Editing a nanobody against nicotinamide N-methyltransferase

The surface covered by this nanobody consists of two helical stretches and nearby loops of nicotinamide N-methyltransferase from Hyloidea. The helices present lysine and arginine alongside aromatic and aliphatic side chains, while one loop carries two glutamates with an arginine between them. All structures here are computed, and effects on binding are read from the scoring of those models, with nothing measured.

Target sequence: MDSCLKLHYPSHEINTRMLLQDYFSQHVPYSIFKESTINMMRCCYKVFSSGLVTGDTLIDISLGPIIVHLLSVGEFFKEISILKFNDAPIKELELWKNKDPEAFDWTHTLKLFMELKGISRDGWQDAEEMLRGKVKHIVKCDFSKTNPTQPFALPRADCVTCMWGLEMISRDHEEFRATLRKISNLIRLGGHLLIYADINATYFKVGEDKYHLLNLDDDFLRKTLIDAGFAIVQYENLEREACTDRLDHEQKAFVVARKVMET

Starting nanobody: EVQLVESGGGVVQPGGSLRLSCAASGSIEGLDRMAWYRQAPGKQRELVALINSDGSTRSADSVKGRFTISRVNAKDTVYLQMNSLRPEDTALYYCYMRNEEGFDETDYWGQGTLVTVSS

Predicted structure:
Amino acid sequence: MDSCLKLHYPSHEINTRMLLQDYFSQHVPYSIFKESTINMMRCCYKVFSSGLVTGDTLIDISLGPIIVHLLSVGEFFKEISILKFNDAPIKELELWKNKDPEAFDWTHTLKLFMELKGISRDGWQDAEEMLRGKVKHIVKCDFSKTNPTQPFALPRADCVTCMWGLEMISRDHEEFRATLRKISNLIRLGGHLLIYADINATYFKVGEDKYHLLNLDDDFLRKTLIDAGFAIVQYENLEREACTDRLDHEQKAFVVARKVMET
Amino acid sequence: EVQLVESGGGVVQPGGSLRLSCAASGSIEGLDRMAWYRQAPGKQRELVALINSDGSTRSADSVKGRFTISRVNAKDTVYLQMNSLRPEDTALYYCYMRNEEGFDETDYWGQGTLVTVSS
């Protein structure tokens, strides 16, 4: 049964509100929330707050309409461009950016971000407004095209973040390599790529829908990054926290890579 | 200072059963995870089973259907029921507990209890 009905993103759209409720709501089991929110937020904040990665411009190419990792980005970057593979996550992000009452409620996540910074939770509204002010573009992308964001042209950024997405949109390892090379072209020489990805996974579920994930192992991810012109600055494996059959990853990886070579 | 105290290890024949238990020596506020790990001679430590505060569990494939983890939150105690034991289950078994609240995380490890499965 499970092997017969895997959907392929972006060809099959994801219910974005259900994605947020299944993985990012304060009401999900903590083992899921730790991976979706706590670990990713901590990893991102440490990288930017330590000065390991700096810059003015950032392009985010991540799963769905999430802002978890972007809370740290908004603290340290001037301009954020968000790329999505389908319209539904764009619509959800526009609700959030425009303060629509139907937008997903990020309050719990924002309060945790304030706690991470060692500050009382009182400043969370200001943090959200600062991030909204930094998001300059929310655009659709398609890596099958020569210019993935056409007709919109993005200049190369100082940093790209990919928090889940690459293994989701790649049907096989060759497509993953090709997409990674195109992402490298979005980064200036000396700029950085941050990846948060599932290792040794084959699927994830949103509601009753089961989506294909390209199986990545650590060796493949490392080699592919090097072949795409990156030097690995940090490679961190994170123990699987999730206790659910909605996911089948063995661990997650958080990777910081610097573009050292044009390819 | 909180310590984890394991008990229930020993020597058992193949096919036999053992029940490991582990209790914290004091109260640990906010325990979100309890687990058992094991380390066989010459091998890396590996997860055997874990249980979260909401009762959800995960086990290594090698022990599924044979080992059952459980916990008693009021006593800060975790158990591992080991059935149908095999020689390859021979290892030092470590109790693990985790206190995690937001971004504050503290890991507690026991000293280990030896399980030997031999005829």
């Amino acid at each position: 049964m499970d092997s017969c009905l895997k959907l392929h993103y972006p060809s099959h759209e994801i219910n974005t509100r259900m994605l947020l409720q299944d993985y990012f709501s304060q009401h999900v089991p903590y083992s899921i929330f730790k991976e979706s929110t706590i670990n990713m937020m901590r990893c991102c904040y440490k990288v930017f707050s330590s000065g390991l990665v700096t810059g003015d411009t950032l392009i985010d190419i991540s799963l769905g309409p999430i802002i978890v990792h972007l809370l740290s980005v908004g603290e340290f970057f001037k301009e954020i461009s968000i790329l999505k593979f389908n319209d539904a996550p764009i619509k959800e992000l526009e609700l959030w950016k425009n303060k629509d009452p139907e937008a997903f409620d990020w309050t719990h996540t924002l309060k945790l971000f304030m706690e991470l910074k060692g500050i009382s939770r009182d400043g969370w509204q200001d943090a959200e407004e600062m991030l909204r002010g930094k998001v300059k573009h929310i655009v659709k992308c398609d890596f099958s095209k020569t210019n993935p964001t056409q007709p919109f042209a993005l200049p190369r950024a100082d940093c790209v973040t990919c928090m889940w997405g690459l293994e989701m949109i790649s049907r096989d390892h060759e497509e993953f390599r090709a997409t990674l090379r195109k992402i490298s072209n979005l980064i200036r020489l000396g700029g950085h790529l941050l990846i948060y990805a599932d290792i040794n996974a084959t699927y994830f579920k949103v509601g009753e829908d089961k989506y294909h994930l390209l199986n990545l192992d650590d060796d493949f991810l490392r080699k592919t990054l090097i072949d795409a012109g990156f030097a690995i600055v940090q490679y961190e494996n994170l123990e699987r926290e999730a206790c659910t059959d909605r996911l089948d990853h063995e661990q997650k990886a958080f990777v910081v890579a610097r573009k050292v070579m044009e390819t | 200072e909180v310590q984890l105290v394991e008990s229930g290890g020993g020597v058992v024949q193949p096919g036999g059963s053992l029940r490991l238990s582990c209790a914290a020596s004091g109260s640990i506020e906010g325990l979100d995870r309890m687990a058992w790990y094991r380390q066989a001679p010459g091998k890396q430590r590996e997860l055997v089973a874990l249980i979260n505060s909401d009762g959800s569990t995960r086990s290594a494939d090698s022990v599924k259907g044979r080992f059952t983890i459980s916990r008693v939150n009021a006593k800060d105690t975790v158990y591992l029921q080991m059935n149908s034991l095999r020689p390859e289950d021979t290892a030092l078994y470590y109790c693990y507990m985790r206190n995690e609240e937001g971004f504050d995380e503290t890991d507690y490890w026991g000293q280990g209890t030896l399980v030997t499965v031999s005829s």

Numbering runs sequentially along each chain, without an antibody scheme. Edits are always in the binder, and each mutant is compared with the parent, the best design up to that point. The starting nanobody has no reliably modelled position on the target.

The first mutant is E100L, which trades an acid in CDR3 for a hydrophobic side chain. With the parent's placement uncertain, Glu100 has no assignable partners. The edit is predicted to diminish binding and is dropped. The mutant is also poorly placed, so there are no contacts to explain the decline.

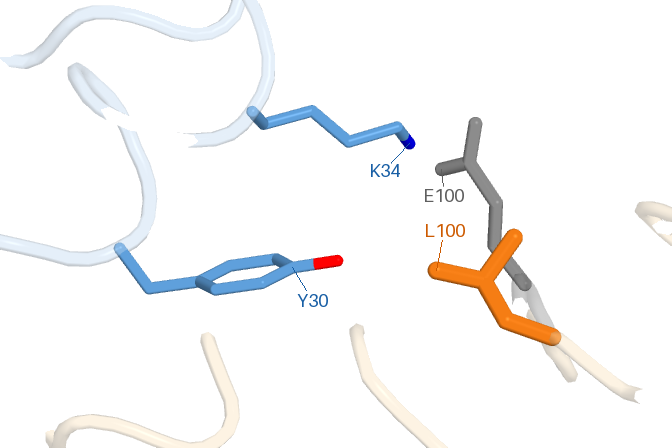
E100L near target Tyr30 and Lys34, with the old binder laid onto the new pose; in close-ups the old side chain is gray, the new one orange and target residues blue. Here and below, any dashes link polar atoms that lie close in one sampled model; a bond that most other predictions lack is treated as absent in the text.

L50Y puts a larger, aromatic residue in CDR2, where the contacts of Leu50 are likewise unknown. This mutant is inferior by the score. It finds no dependable binding mode either, leaving the reason open, and Leu50 stays.

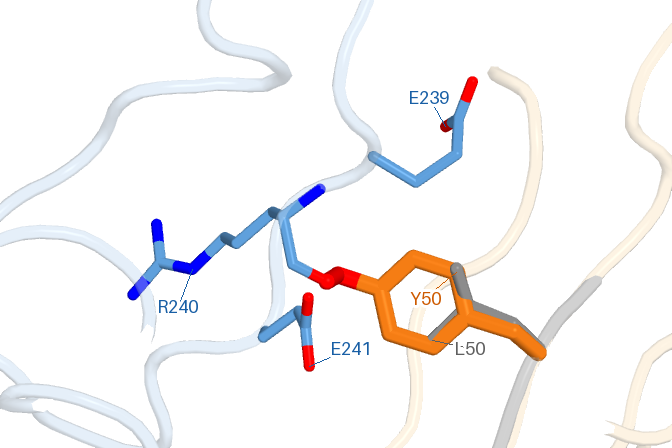
L50Y near target Glu239, Arg240 and Glu241, with the old binder laid onto the new pose.

L31I/D54E moves the branch point of a CDR1 side chain and lengthens a CDR2 acid by one carbon. Neither old residue has established contacts. Predicted affinity increases greatly, and this mutant becomes the parent. The binder now settles on the target, with Glu54 lying against target Tyr30 and hydrogen bonding to its backbone, while Ile31 makes no lasting contact. The extra reach of glutamate may help, but Ile31 could also shape its loop, and the pair does not separate these effects.

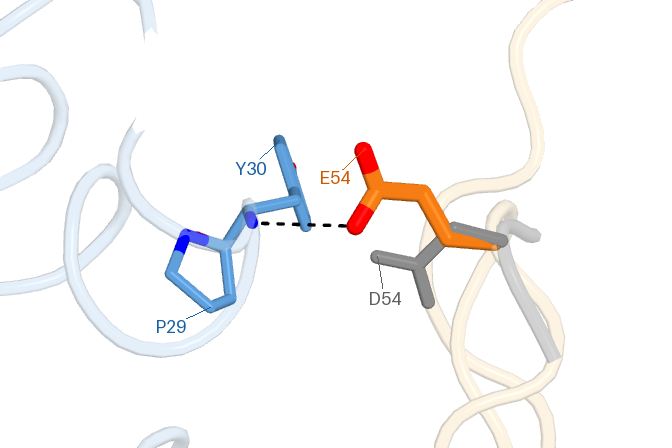
D54E beside target Pro29 and Tyr30, with the old binder laid onto the new pose.

E105Q removes a charge from CDR3 while keeping nearly the same shape. Glu105 forms salt bridges with target Lys34 and Arg42 and rests against the latter. The mutant scores below the parent and is set aside. Gln105 retains only the packing on Arg42. Elsewhere, binder Asp32 loses target Tyr30 and lies close to the like-charged target Glu241, and binder Arg33 loses its salt bridge to target Glu239. The acid probably helps hold the whole binder in register.

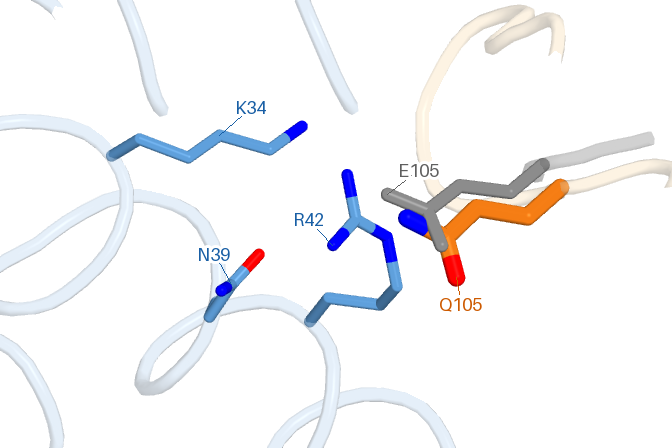
E105Q with target Lys34, Asn39 and Arg42.

R33L/R98K replaces two arginines. Arg33 in CDR1 pairs with target Glu239 and Glu241, and Arg98 in CDR3 pairs with Glu241 while sitting near the positive target Lys34. Predicted affinity decreases sharply, so both arginines remain. The mutant no longer docks in a trustworthy way. Weaker pairing with the acidic loop is a plausible cause, although this comparison cannot assign the loss to either edit.

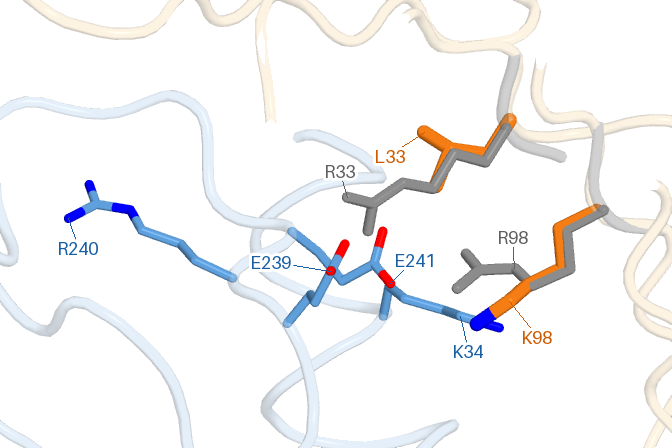
R98K and R33L with target Lys34, Glu239, Arg240 and Glu241, the mutant laid onto the earlier design's pose.

E100Q swaps an acid for its amide. In the current parent, Glu100 hydrogen bonds to target Tyr30 and forms salt bridges with target Lys34 and Arg42. The edit is predicted to boost binding and is carried forward. Gln100 keeps just a hydrogen bond to Lys34, so the direct contacts do not account for the gain. Binder Glu105 already pairs with the same two basic residues, and a neutral group may ease crowding among the CDR3 acids. Unlike the leucine tried earlier, glutamine also stays polar.

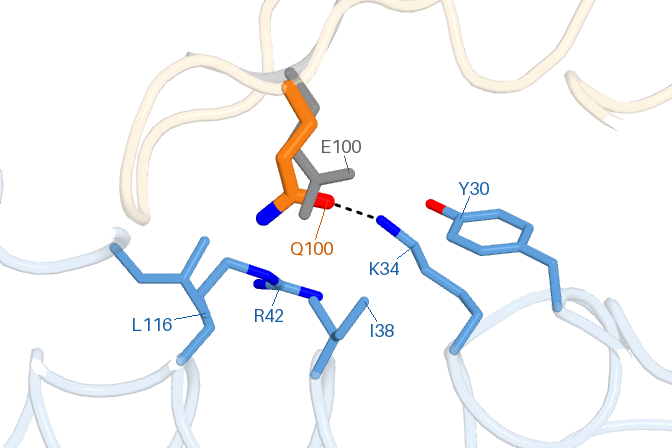
E100Q with target Tyr30, Lys34, Ile38, Arg42 and Leu116.

S56D adds a negative charge in CDR2, where Ser56 rests against target Cys243. The mutant is superior by the score and takes over as parent, now carrying L31I/D54E/S56D/E100Q. Asp56 touches the same cysteine and gains no new partner. An effect on loop shape or longer-range electrostatics is possible, but the contacts show no cause.

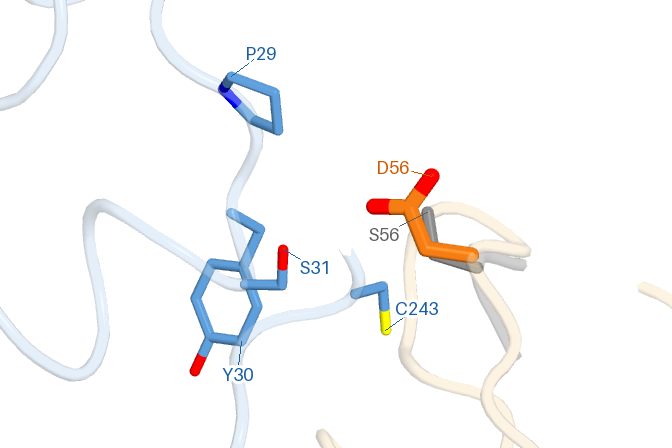
S56D with target Pro29, Tyr30, Ser31 and Cys243.

E101V/E105Q removes two CDR3 acids. Glu101 has no persistent contact with the target, whereas Glu105 bridges target Lys34 and Arg42. Predicted affinity is essentially unchanged, and the parent is kept. Val101 remains out of contact, and Gln105 hydrogen bonds to Lys34 and leans on Arg42. Either the amide is adequate in this parent or the valine offsets its cost indirectly.

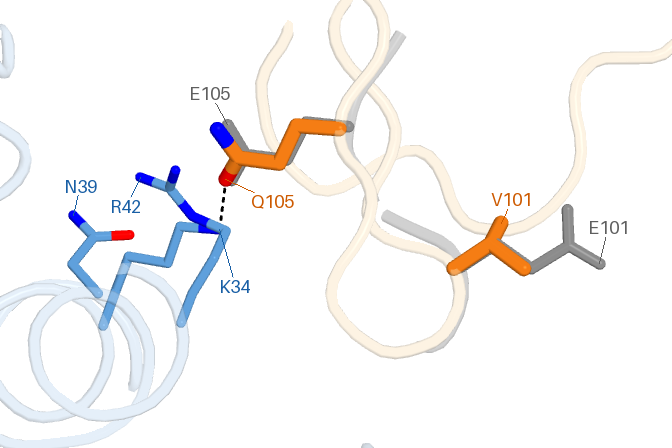
E105Q and E101V with target Lys34, Asn39 and Arg42.

D32K/R98S reverses one charge and removes another. Asp32 in CDR1 packs against and hydrogen bonds to target Tyr30, and forms a salt bridge with target Lys34. Arg98 pairs with target Glu241, close to that same lysine. The mutant scores far below the parent and is discarded. Its position on the target becomes uncertain. In the parent's arrangement, Lys32 would face another positive charge and Ser98 could not form a salt bridge, so either edit could be responsible.

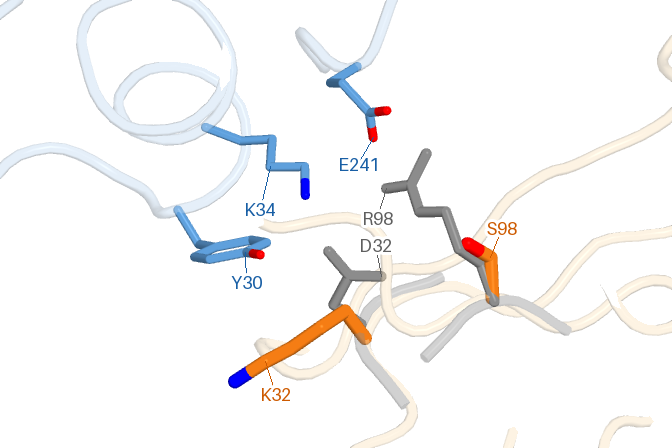
D32K and R98S with target Tyr30, Lys34 and Glu241, the mutant laid onto the earlier design's pose.

I28L/E105Q combines a conservative change at CDR1 Ile28, which has no regular target partner, with the amide in place of Glu105 and its salt bridges to target Lys34 and Arg42. The pair is predicted to diminish binding and is not kept. Leu28 makes no stable contact, while Gln105 again offers a hydrogen bond to Lys34 and packing on Arg42. The missing charge is the more visible explanation, though the leucine may contribute.

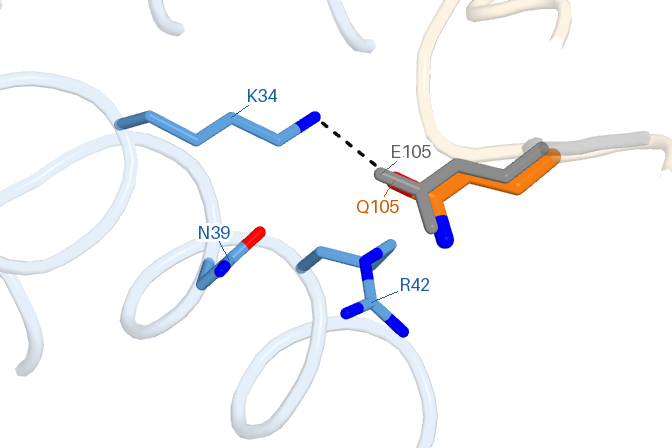
E105Q, from the I28L/E105Q mutant, with target Lys34, Asn39 and Arg42.

N99T/E105Q lies wholly within CDR3. Asn99 does not steadily touch the target, and Glu105 holds its two salt bridges. Predicted affinity decreases, leaving the parent in place. Thr99 finds no partner, and Gln105 makes the same contacts as in the previous mutant. The shared edit is the likelier source of the loss.

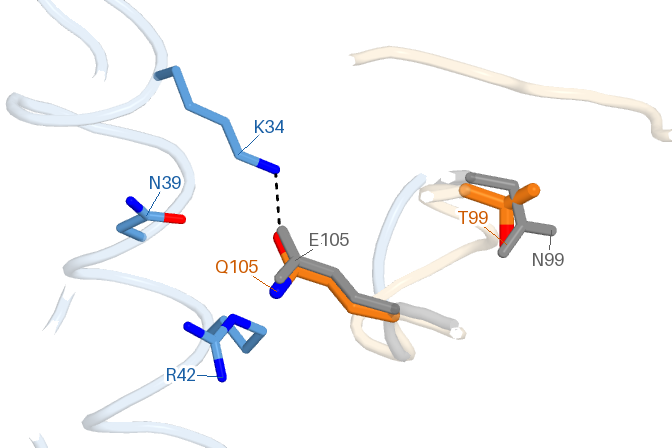
E105Q and N99T with target Lys34, Asn39 and Arg42.

E105Q is next made alone in the current parent, isolating the acid that pairs with target Lys34 and Arg42. The mutant is inferior by the score, and Glu105 stays. Gln105 hydrogen bonds to both residues, which suggests that neutral bonds cannot fully replace charge pairing here. It also suggests that E101V compensated for this edit earlier, by a route the contacts do not reveal.

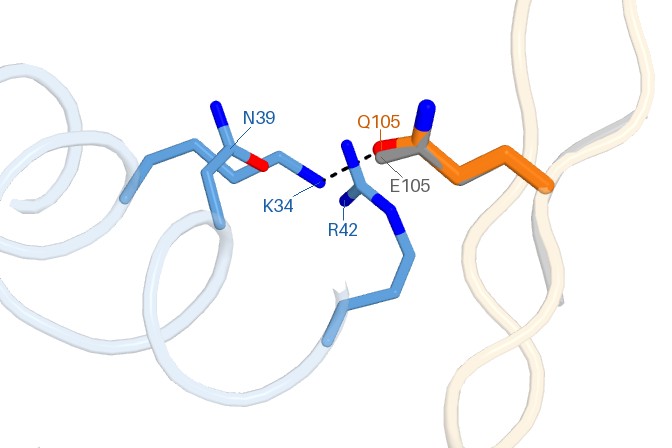
E105Q alone, with target Lys34, Asn39 and Arg42.

E54M places a flexible, nonpolar side chain in CDR2. Glu54 lies against target Tyr30 and hydrogen bonds to its backbone. The edit is predicted to diminish binding severely and is rejected. Met54 still touches the tyrosine but loses the hydrogen bond, so packing alone seems insufficient. Together with the earlier D54E result, this hints that the site prefers a side chain with both length and a polar, charged tip.

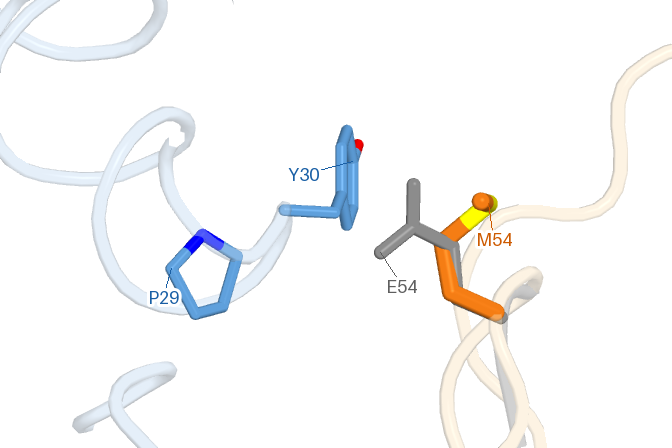
E54M with target Pro29 and Tyr30.

M34S shrinks a CDR1 residue that has no consistent contact with the target. The mutant scores level with the parent and is not adopted. Ser34 also stays clear of the target, which probably explains the indifference, although this says little about the nanobody's own stability.

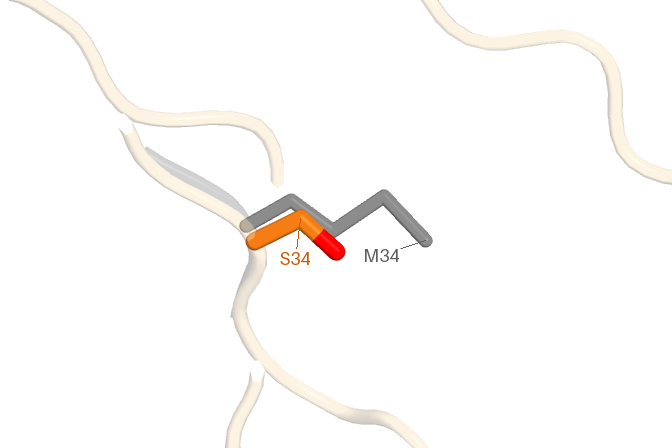
M34S, with no target residue close enough to be drawn.

R33L now appears by itself. Arg33 forms salt bridges with target Glu239 and Glu241 and a hydrogen bond to the backbone of target Arg240. Predicted affinity hardly moves, and the parent stands. Leu33 rests on Glu241, and new packing appears between binder Leu47 and target Glu239 and between binder Glu105 and target Arg42. Meanwhile, binder Asp32 stops packing against Tyr30, and binder Glu54 and Gln100 lose their hydrogen bonds.

The interface seems to shift and trade polar contacts for packing. The Glu54 hydrogen bond is therefore dispensable in this setting and may not be the whole explanation for E54M. The result also points to R98K, alone or in combination, as the likelier problem in R33L/R98K, though that mutant had a different parent.

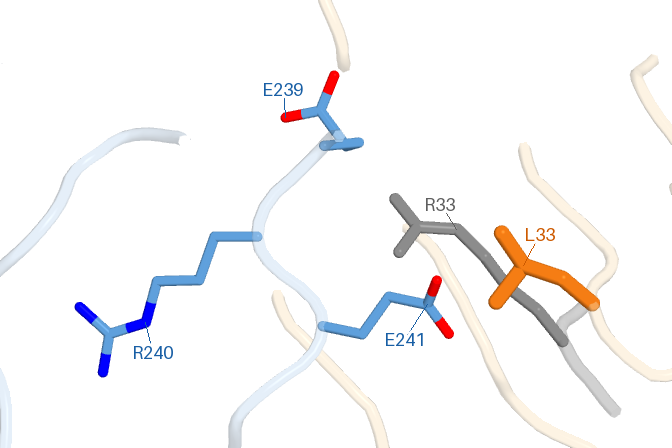
R33L with target Glu239, Arg240 and Glu241.

I28L/R33L changes both the non-contacting Ile28 and the arginine that grips the target's acidic loop. By the score it is about equal to the parent, which is retained. Leu28 stays off the target and Leu33 again lies on Glu241. Binder Leu47 and Leu50 pack against target Glu239 and Glu241 respectively, and binder Arg58 gains a salt bridge to Glu239. Asp32 loses its hold on target Tyr30, and Glu54 its hydrogen bond. Neighbouring residues appear to make up for the missing arginine.

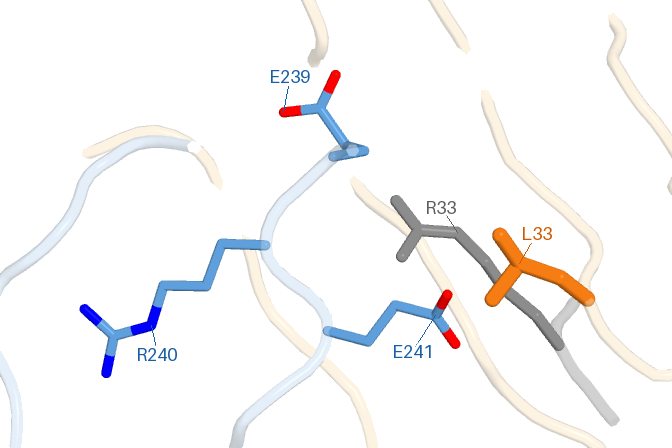
R33L, from the I28L/R33L mutant, with target Glu239, Arg240 and Glu241.

The best design overall is L31I/D54E/S56D/E100Q. It scores far above the starting nanobody, and its modelled interface is of moderate confidence.

Final nanobody: EVQLVESGGGVVQPGGSLRLSCAASGSIEGIDRMAWYRQAPGKQRELVALINSEGDTRSADSVKGRFTISRVNAKDTVYLQMNSLRPEDTALYYCYMRNQEGFDETDYWGQGTLVTVSS

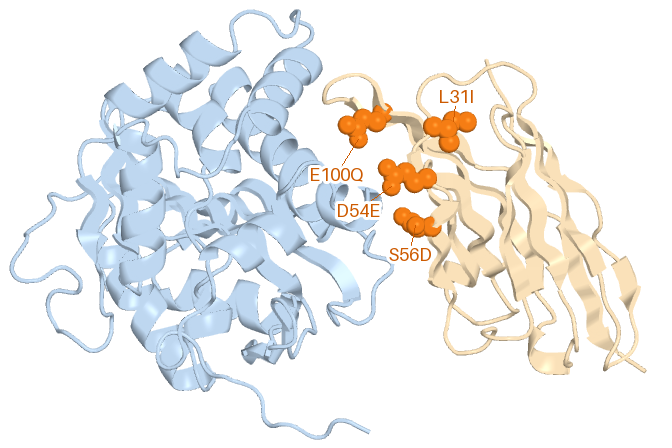
The whole final complex, with the target pale blue, the binder pale orange and side chains that differ from the start as orange spheres.

On this target, the predictions favor a binder that meets the basic helical face with well-placed acids. Binder Glu105 pairs with target Lys34 and Arg42, Asp32 with Lys34, and Asp104 with Lys46. Neutral, polar glutamine is preferred at binder position 100, so extra salt bridges are not automatically useful. Binder Phe103 supplies a broad hydrophobic contact with target Met41, Arg42, Tyr45, Phe113, Leu116 and Lys117, although neither it nor Asp104 is tested by an edit.

Around target Tyr30, the models favor glutamate at binder position 54, accompanied by Asp32 and Asn52, and they prefer aspartate to serine at position 56 beside target Cys243. The target's acidic loop is held by binder Arg33, Arg98, Tyr37 and Arg58. Position 33 accepts leucine, whereas Arg98 and Asp32 are safest kept, since every mutant that changes either loses its pose. The predictions argue against methionine at position 54 and against neutralising Glu105 on its own, and they show no gain from the edits tried at the non-contacting positions 28 and 34.